Residue replacements in a minibinder against a gamma-glutamylcyclotransferase AIG2-like domain

The target is the gamma-glutamylcyclotransferase AIG2-like domain-containing protein from Dothideomycetes, and the binder is a minibinder of 93 residues.

Target sequence: MASYALSIAVFGDGEDPNHRSHWGFLTFMPGSSVGNLLQVQLLSLRGLVYQYEYLTGQPLDSQSCEGRVLLGYIDTSKYHQVVKIISEEPAPRNNRDRCQDWILECVIGLEAEELLPPGTSDWIQDIIGKPSKDVATAVGARWTPNRR

Starting binder sequence: RFLGYELDKDSDFPLADKNGNPIENPPSYTFYFEDKDGNLHRLRIPAPEELSEEDIEKIKSSPDPSDAQVVLSEIEKRFEDNGVQIKPSSLAQ

Here is the predicted structure of the unmutated complex.
């Protein structure tokens, strides 16, 4: 039956250790040219305050996106549950956590509800902070690079 | 709970109609909700034309922010089913 692909979109190469890549969830029906972007955006550097946003109509191959990491497939009947878990994860505001940390917490929540395979959060944790080229190497076949 | 929305009538989002003709300055809506913990959620949808009163009311009356997100995605799918296209190269920075 129809399923959404759930991926992490990686924005920016992350080569500067002071400017890690931005991550956001990208959900899309396979074959579509667009998807939904579920992410936290930095509102204030003072306190590292983020705000959750849900953006429809997002192109899968935007120029700033280096690529994406496939997490799994979500049956359409469970999409609302996935959105609820992701959007209810508190956006960072503790002067420490950033978007990638928020992504990990969401993955942990999804895994706990058996919406992602066991072990997903473990390997996501292992790639936090890496430049996009190292992410691609670490996740192998899960990586879809953006066309140049 | 719904807090309000903004309409950008002059967005530069790269939409095309079913015939491949560019849609000039498609409207883009941003809907604001507050969750049960007081956190602001920002939900955005680019559209080929201004949303109907029915669509806006459906979004505004959503019981919580996650319902509103699903409603937005259903509206976007309807645009896609009617042939609205994204031109990926137009979003290049």
């Amino acid at each position: 039956m129809a399923s959404y692909a759930l991926s992490i979109a990686v924005f920016g190469d992350g080569e500067d250790p002071n400017h890690r890549s931005h991550w956001g969830f990208l959900t899309f029906m396979p074959g579509s040219s667009v998807g939904n972007l579920l992410q936290v955006q930095l509102l204030s550097l003072r306190g590292l305050v983020y705000q959750y946003e849900y953006l429809t109509g997002q192109p899968l191959d935007s120029q700033s996106c280096e690529g994406r990491v496939l997490l799994g497939y979500i049956d359409t009947s469970k999409y609302h549950q996935v959105v609820k878990i992701i959007s209810e994860e508190p956006a960072p505001r503790n002067n420490r956590d950033r978007c990638q940390d928020w992504i990990l917490e969401c993955v942990i929540g999804l895994e706990a509800e058996e919406l992602l395979p066991p072990g997903t959060s473990d390997w996501i944790q292992d790639i936090i902070g890496k430049p996009s080229k190292d992410v691609a190497t670490a996740v192998g076949a899960r990586w879809t690079p953006n066309r140049r | 709970r719904f807090l309000g929305y903004e309409l950008d009538k002059d967005s530069d989002f790269p939409l095309a109609d079913k015939n491949g003709n560019p849609i000039e300055n498609p409207p883009s809506y941003t809907f604001y909700f507050e969750d049960k913990d007081g956190n602001l959620h920002r939900l955005r949808i680019p559209a080929p034309e201004e949303l109907s009163e029915e669509d806006i009311e459906k979004i505004k009356s959503s019981p919580d922010p996650s319902d509103a997100q699903v409603v937005l995605s259903e509206i976007e799918k309807r645009f896609e089913d009617n042939g609205v296209q994204i031109k990926p190269s137009s979003l290049a920075q």

The structures described here, and the direction of every change in binding, are computed predictions that no measurement has confirmed.

The first trial makes two replacements in the starting design: valine in place of Arg44 and arginine in place of Leu72. Arg44 lies on strand 3 of the binder, where its backbone hydrogen-bonds with the backbone of the target's Tyr54 and Thr56 and its side chain lies against the target's Leu55. Leu72, on helix 2, makes only slight contact with the target's Thr56. The double variant is expected to be a far weaker binder, so the starting design remains the working design. No dependable arrangement of the new side chains is predicted. One possible reason is that valine is too short to replace arginine's reach, but the added charge at position 72 could matter as much, and the pair cannot be separated.

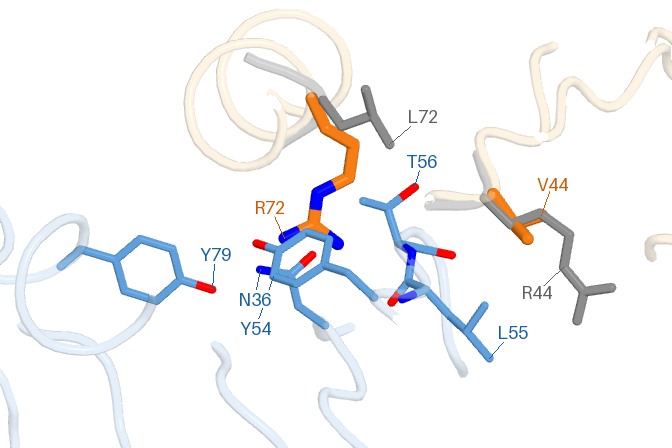
Valine in place of Arg44 and arginine in place of Leu72, with the variant laid onto the earlier design's pose; the old side chains are gray, the new ones orange, and the target's Asn36, Tyr54, Leu55, Thr56 and Tyr79 blue. In every panel, a dashed line is a polar contact in that particular model; only those that persist from model to model count as bonds in the text.

The second trial puts tyrosine in place of Glu80. This glutamate sits on helix 2 of the binder, at the edge of the interface, and only grazes the target's Val34. The replacement is predicted to weaken binding, and the working design stays as it was. The prediction gives no reliable placement for the tyrosine, so its contacts cannot be read. Its bulk may be hard to accommodate here, though that is only an inference from size.

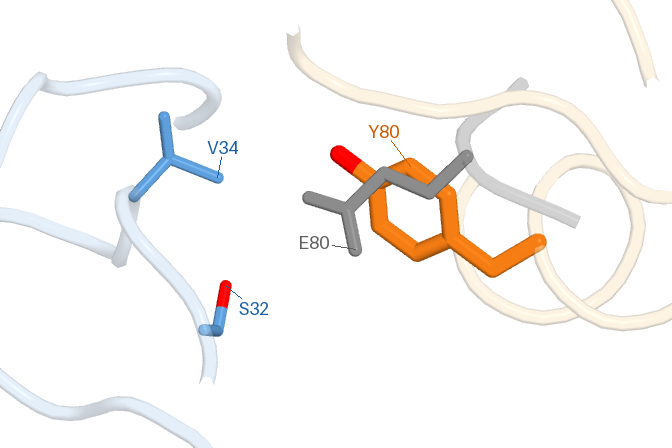
Tyrosine in place of Glu80, near the target's Ser32 and Val34.

The third trial pairs histidine in place of Arg42 with tyrosine in place of Ser73. Arg42, on strand 3, shares backbone hydrogen bonds with the target's Tyr52 and Tyr54, and its side chain packs against Glu53 and forms a salt bridge with it. Ser73, on helix 2, hydrogen-bonds to the target's Asn36 and Tyr54. The pair comes out far behind in the prediction and is not kept. The interface is no longer placed with confidence. Histidine is shorter than arginine and often uncharged, which would weaken the pairing with Glu53, while tyrosine is much larger than serine; either change, or both, could be responsible.

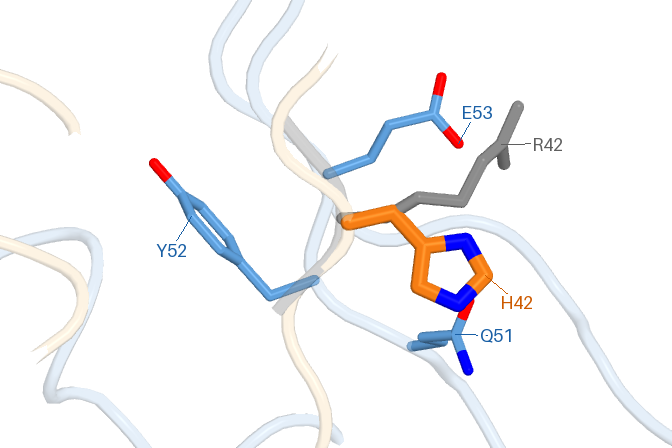
Histidine in place of Arg42, near the target's Gln51, Tyr52 and Glu53.

The fourth trial puts asparagine in place of Asp37, a loop residue of the binder with no lasting contact with the target. It is predicted to strengthen binding, and Asn37 is carried forward into the working design. The asparagine makes no steady contact either. Elsewhere, the binder's Ser66 now packs against the target's His80, and the binder's Lys36 comes near the target's Lys84, a pairing of like charges that should not help. The replacement removes a negative charge, but the contacts do not explain the gain.

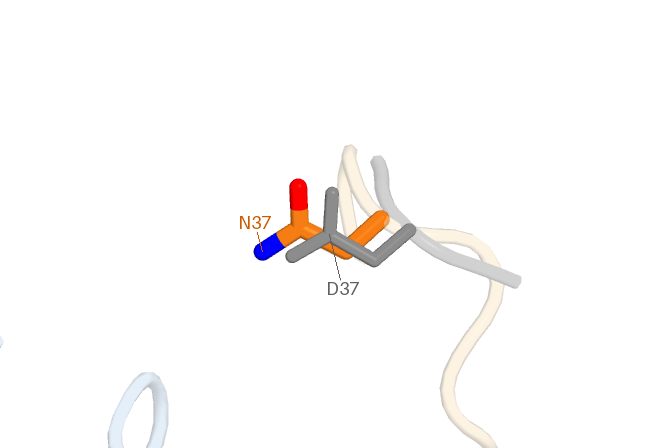
Asparagine in place of Asp37, with no target residue close enough to be drawn.

The fifth trial puts valine in place of Ile86, in a loop near the end of the binder. The isoleucine lies against the target's Val34 and Gly57. The replacement comes out far ahead in the prediction, and Val86 joins Asn37 in the working design. Valine keeps the contact with Val34 and exchanges Gly57 for Pro59, while the binder's Lys36 is no longer close to the target's Lys84. A plausible reading is that this nonpolar patch suits a slightly smaller nonpolar side chain.

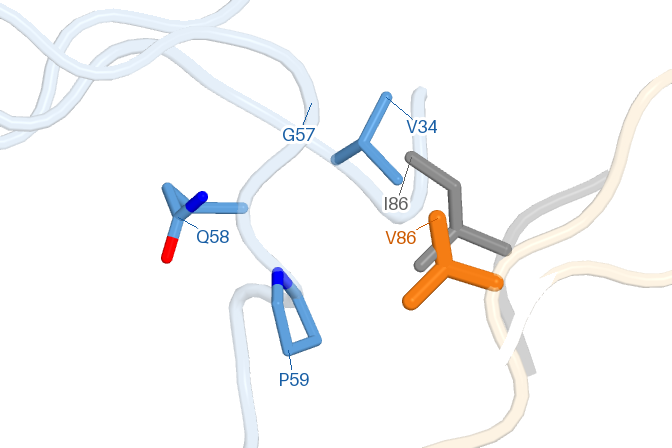
Valine in place of Ile86, near the target's Val34, Gly57, Gln58 and Pro59.

The sixth trial puts tyrosine in place of Ser66, on helix 2 of the binder. The serine hydrogen-bonds to the target's His80 and packs against both His80 and Lys84. With tyrosine, the variant is expected to be a far weaker binder, and Ser66 is retained. No trustworthy pose emerges for the new residue. The likely problem is size, since tyrosine needs much more room than serine in a place where the small residue already sits close to the target.

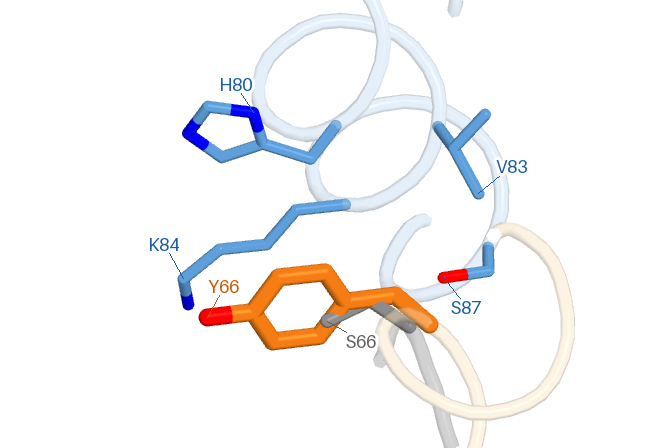
Tyrosine in place of Ser66, near the target's His80, Val83, Lys84 and Ser87.

The seventh trial puts glycine in place of Leu43. This strand 3 residue has only a light contact with the target's Tyr54. The replacement is computed to be unfavorable, and the working design does not change. Glycine keeps the same light contact, and the binder's Arg42 even gains a hydrogen bond to the target's Gln51, although Lys36 again approaches the target's Lys84. The loss may therefore arise within the binder, because glycine has no side chain and makes a strand more flexible.

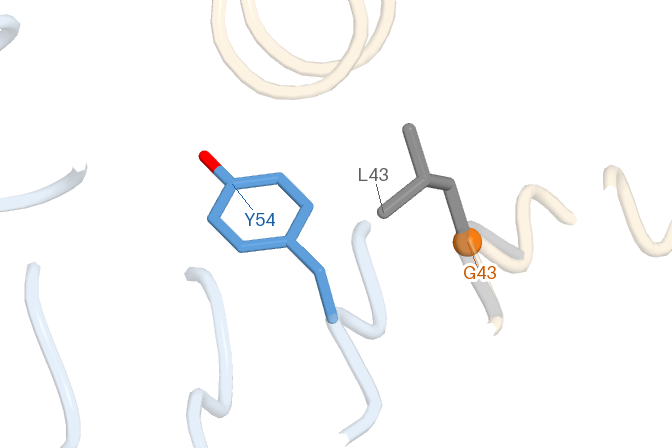
Glycine in place of Leu43, near the target's Tyr54.

The eighth trial combines leucine in place of Phe13 with alanine in place of Glu76. In the working design, Phe13, in a loop, packs against the target's Gln58, and Glu76, on helix 2, packs against the target's Thr56 and Gly57. The double variant is predicted to weaken binding by a large margin, so neither replacement is adopted. Leu13 has no steady contact with the target, and Ala76 keeps only Thr56. Both new side chains are smaller and cover less of the target, which fits the result, but the share owed to each is unknown.

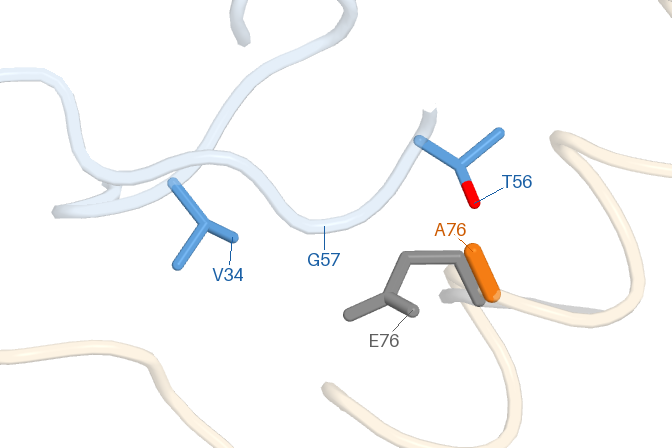
Alanine in place of Glu76, near the target's Val34, Thr56 and Gly57.

The ninth trial puts alanine in place of Val70, a helix 2 residue that packs against the target's His80. The variant falls far behind in the prediction, and Val70 stays. Alanine has no steady contact with the target, and the binder's Lys36 sits near the target's Lys84 once more. The simplest inference is that alanine is too small to fill the space valine occupies beside His80.

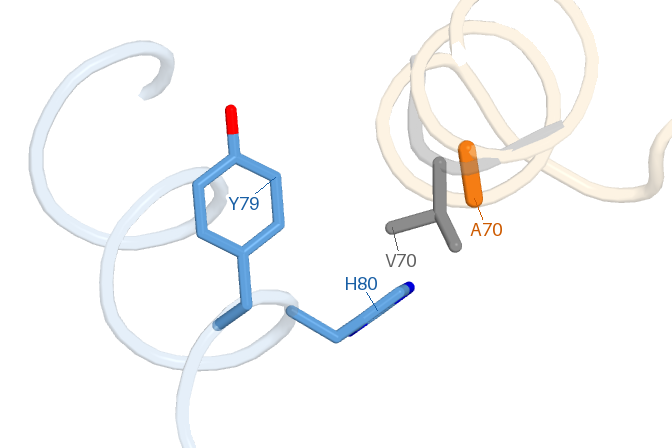
Alanine in place of Val70, near the target's Tyr79 and His80.

The tenth trial puts asparagine in place of His41, on strand 3. The histidine packs against the target's Tyr52 and Ser87. This replacement comes out level in the prediction, and the working design is left alone. Asparagine still packs against Tyr52 but loses Ser87, while the binder's Lys36 gains a salt bridge with the target's Glu88. The new attraction between opposite charges may offset the lost contact.

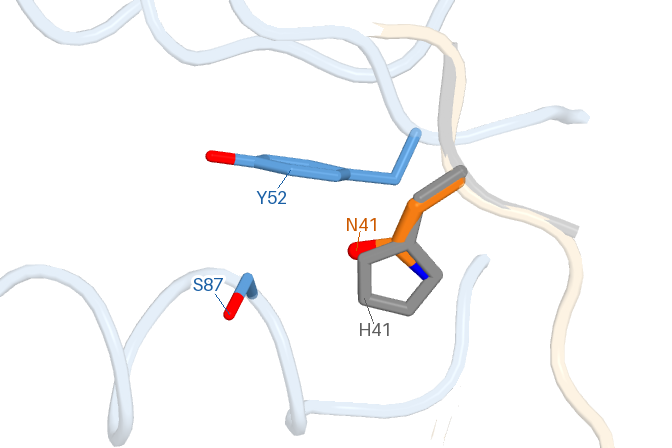
Asparagine in place of His41, near the target's Tyr52 and Ser87.

The eleventh trial returns to position 80, with serine in place of Glu80. In the working design, this glutamate hydrogen-bonds to the target's Ser32. Binding is predicted to be about the same, and Glu80 is kept. The shorter serine has no steady contact with the target. The binder's Lys36 now lies near both the target's Lys84, which is unfavorable, and its Glu88, with which it forms a salt bridge. The hydrogen bond of Glu80 therefore seems to contribute little on balance.

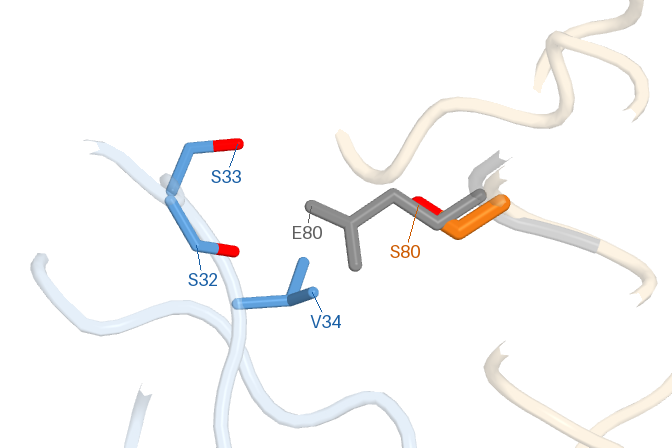
Serine in place of Glu80, near the target's Ser32, Ser33 and Val34.

The twelfth trial puts lysine in place of Arg42 and isoleucine in place of Leu72. Arg42 still has its backbone hydrogen bonds with the target's Tyr52 and Tyr54 and its salt bridge with Glu53; Leu72 barely meets Thr56. The pair is computed to be highly unfavorable and is set aside. The predicted interface is again too uncertain to read. Lysine keeps the positive charge, so if position 42 is the cause, charge alone is not enough there; isoleucine at position 72 may also contribute.

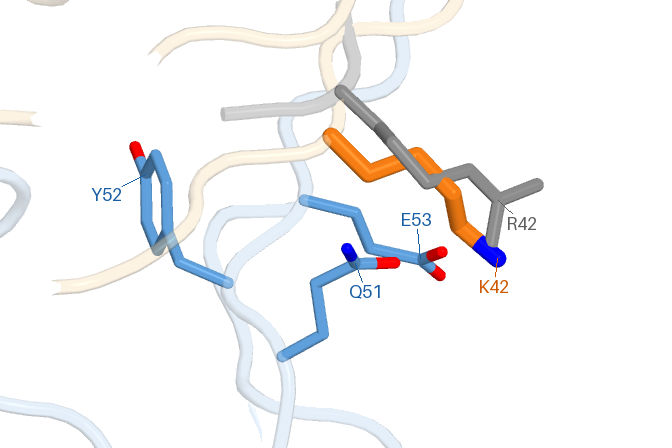
Lysine in place of Arg42, near the target's Gln51, Tyr52 and Glu53.

The thirteenth trial puts valine in place of Ile45, at the strand 3 position following Arg44. The isoleucine has a marginal contact with the target's Thr56. The variant is expected to be a weaker binder, and Ile45 remains. Valine makes the same marginal contact, so the contacts do not account for the loss. Valine is slightly smaller, and the difference may be felt inside the binder.

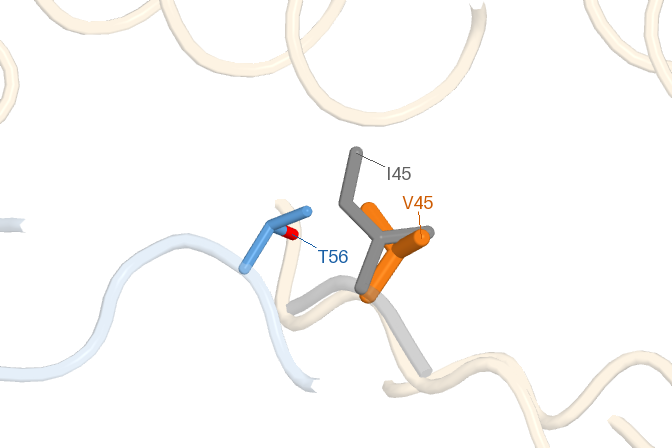
Valine in place of Ile45, near the target's Thr56.

The fourteenth trial puts isoleucine in place of Asp67, on helix 2, where the aspartate hydrogen-bonds to the target's His80. The prediction shows no clear change in binding, and Asp67 stays. Isoleucine packs against His80 instead, while the neighboring Ser66 loses its own packing there. One kind of contact appears to substitute for another, since histidine can accept both polar and nonpolar neighbors.

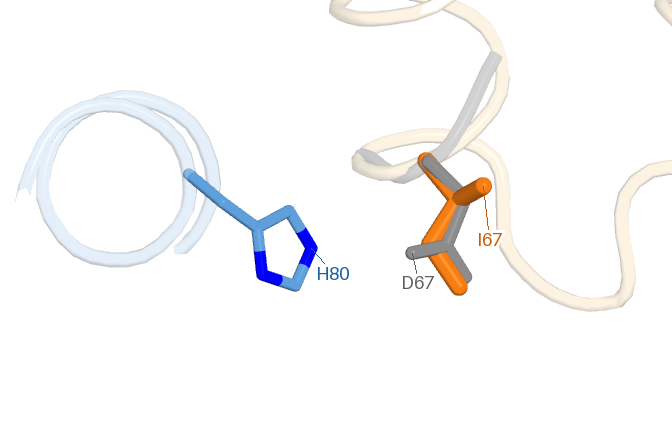
Isoleucine in place of Asp67, near the target's His80.

The fifteenth trial makes two replacements on helix 2: alanine in place of Ser66 and leucine in place of Glu80. Ser66 hydrogen-bonds to the target's His80 and packs against His80 and Lys84, while Glu80 hydrogen-bonds to Ser32. Together they are predicted to strengthen binding, and both enter the working design. Ala66 keeps its packing against His80 and Lys84, and Leu80 packs against Val34. Elsewhere, the binder's Phe13 moves from Gln58 to Gly57, the backbone of Leu40 hydrogen-bonds to Gln51, and the side chain of His41 hydrogen-bonds to the backbone of Ser87. Leucine beside Val34 is a sensible nonpolar match, but the gain belongs to the pair.

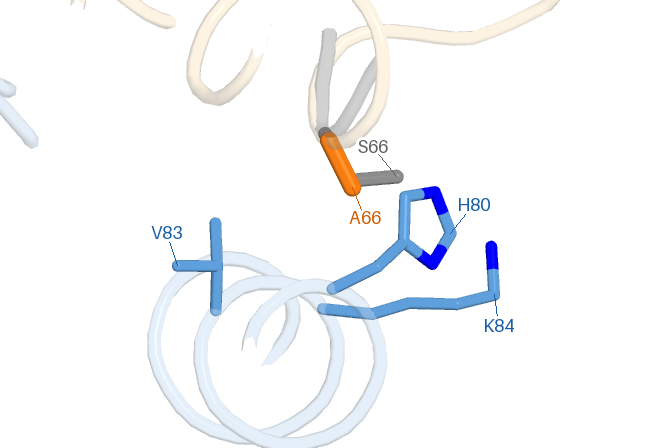
Alanine in place of Ser66, near the target's His80, Val83 and Lys84.

The sixteenth trial puts glutamate in place of Lys36 and serine in place of Gln93, both in loops. Lys36 lies near the like-charged Lys84 of the target, and Gln93 lightly touches Ser62 and Ser64. The pair is computed to be neither favorable nor unfavorable, and it is not carried forward. Glu36 now lies near the target's Glu88, again a like charge, and Ser93 has no steady contact. Exchanging one repulsion for another may explain the lack of benefit.

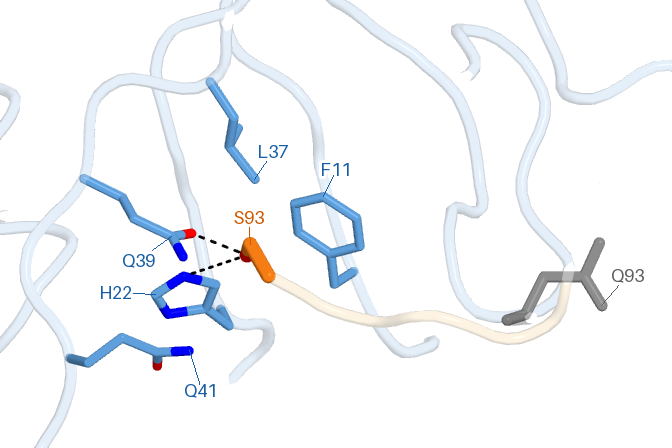
Serine in place of Gln93, with the old binder laid onto the new pose, near the target's Phe11, His22, Leu37, Gln39 and Gln41.

The best design overall is the one left by the fifteenth trial. It carries asparagine at 37, alanine at 66, leucine at 80 and valine at 86, and is predicted to bind far more strongly than the starting design.

Final binder sequence: RFLGYELDKDSDFPLADKNGNPIENPPSYTFYFEDKNGNLHRLRIPAPEELSEEDIEKIKSSPDPADAQVVLSEIEKRFLDNGVQVKPSSLAQ

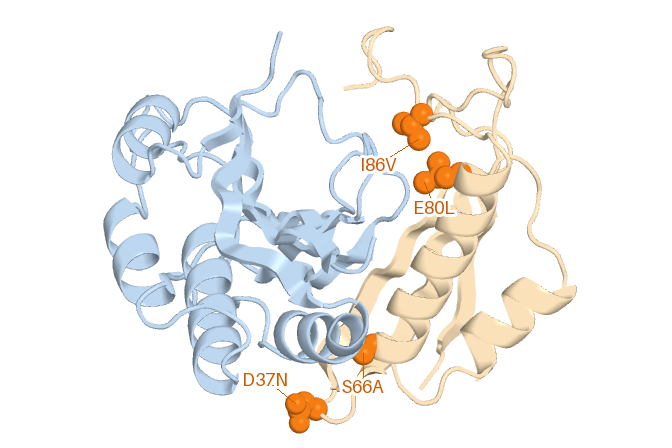
The whole final complex, with the target pale blue, the binder pale orange, and the side chains that differ from the start shown as orange spheres.

For this target, the predictions favor a binder strand that pairs with the target's Tyr52 to Thr56 and a helix that lies over His80 and Lys84. On the strand, Arg42 and Arg44 are the residues to keep: Arg42 meets Glu53 with opposite charge, and every variant that changed either arginine fell far behind, although each also changed a helix residue. Leu43 and Ile45 are best left alone despite their slight contacts, while position 41 accepts histidine or asparagine.

On the helix, position 66 calls for a small side chain; tyrosine fails there, and alanine appears in a favorable pair. Position 70 needs valine rather than alanine against His80, and position 67 tolerates either aspartate or isoleucine. Position 80 does poorly with tyrosine and is indifferent to serine, with leucine favored only as part of a pair. Near Val34 and Pro59, valine at position 86 is the clearest single gain. Phe13, Ser73 and Glu76 are prudent to keep, though none was tested alone. At position 36, either charge meets a like charge on the target, Lys84 or Glu88, so reversing it offers no evident advantage. The main things to avoid are bulky side chains where the helix sits close to the target and trimming nonpolar side chains without testing, since the same isoleucine-to-valine change helps at position 86 and hurts at position 45.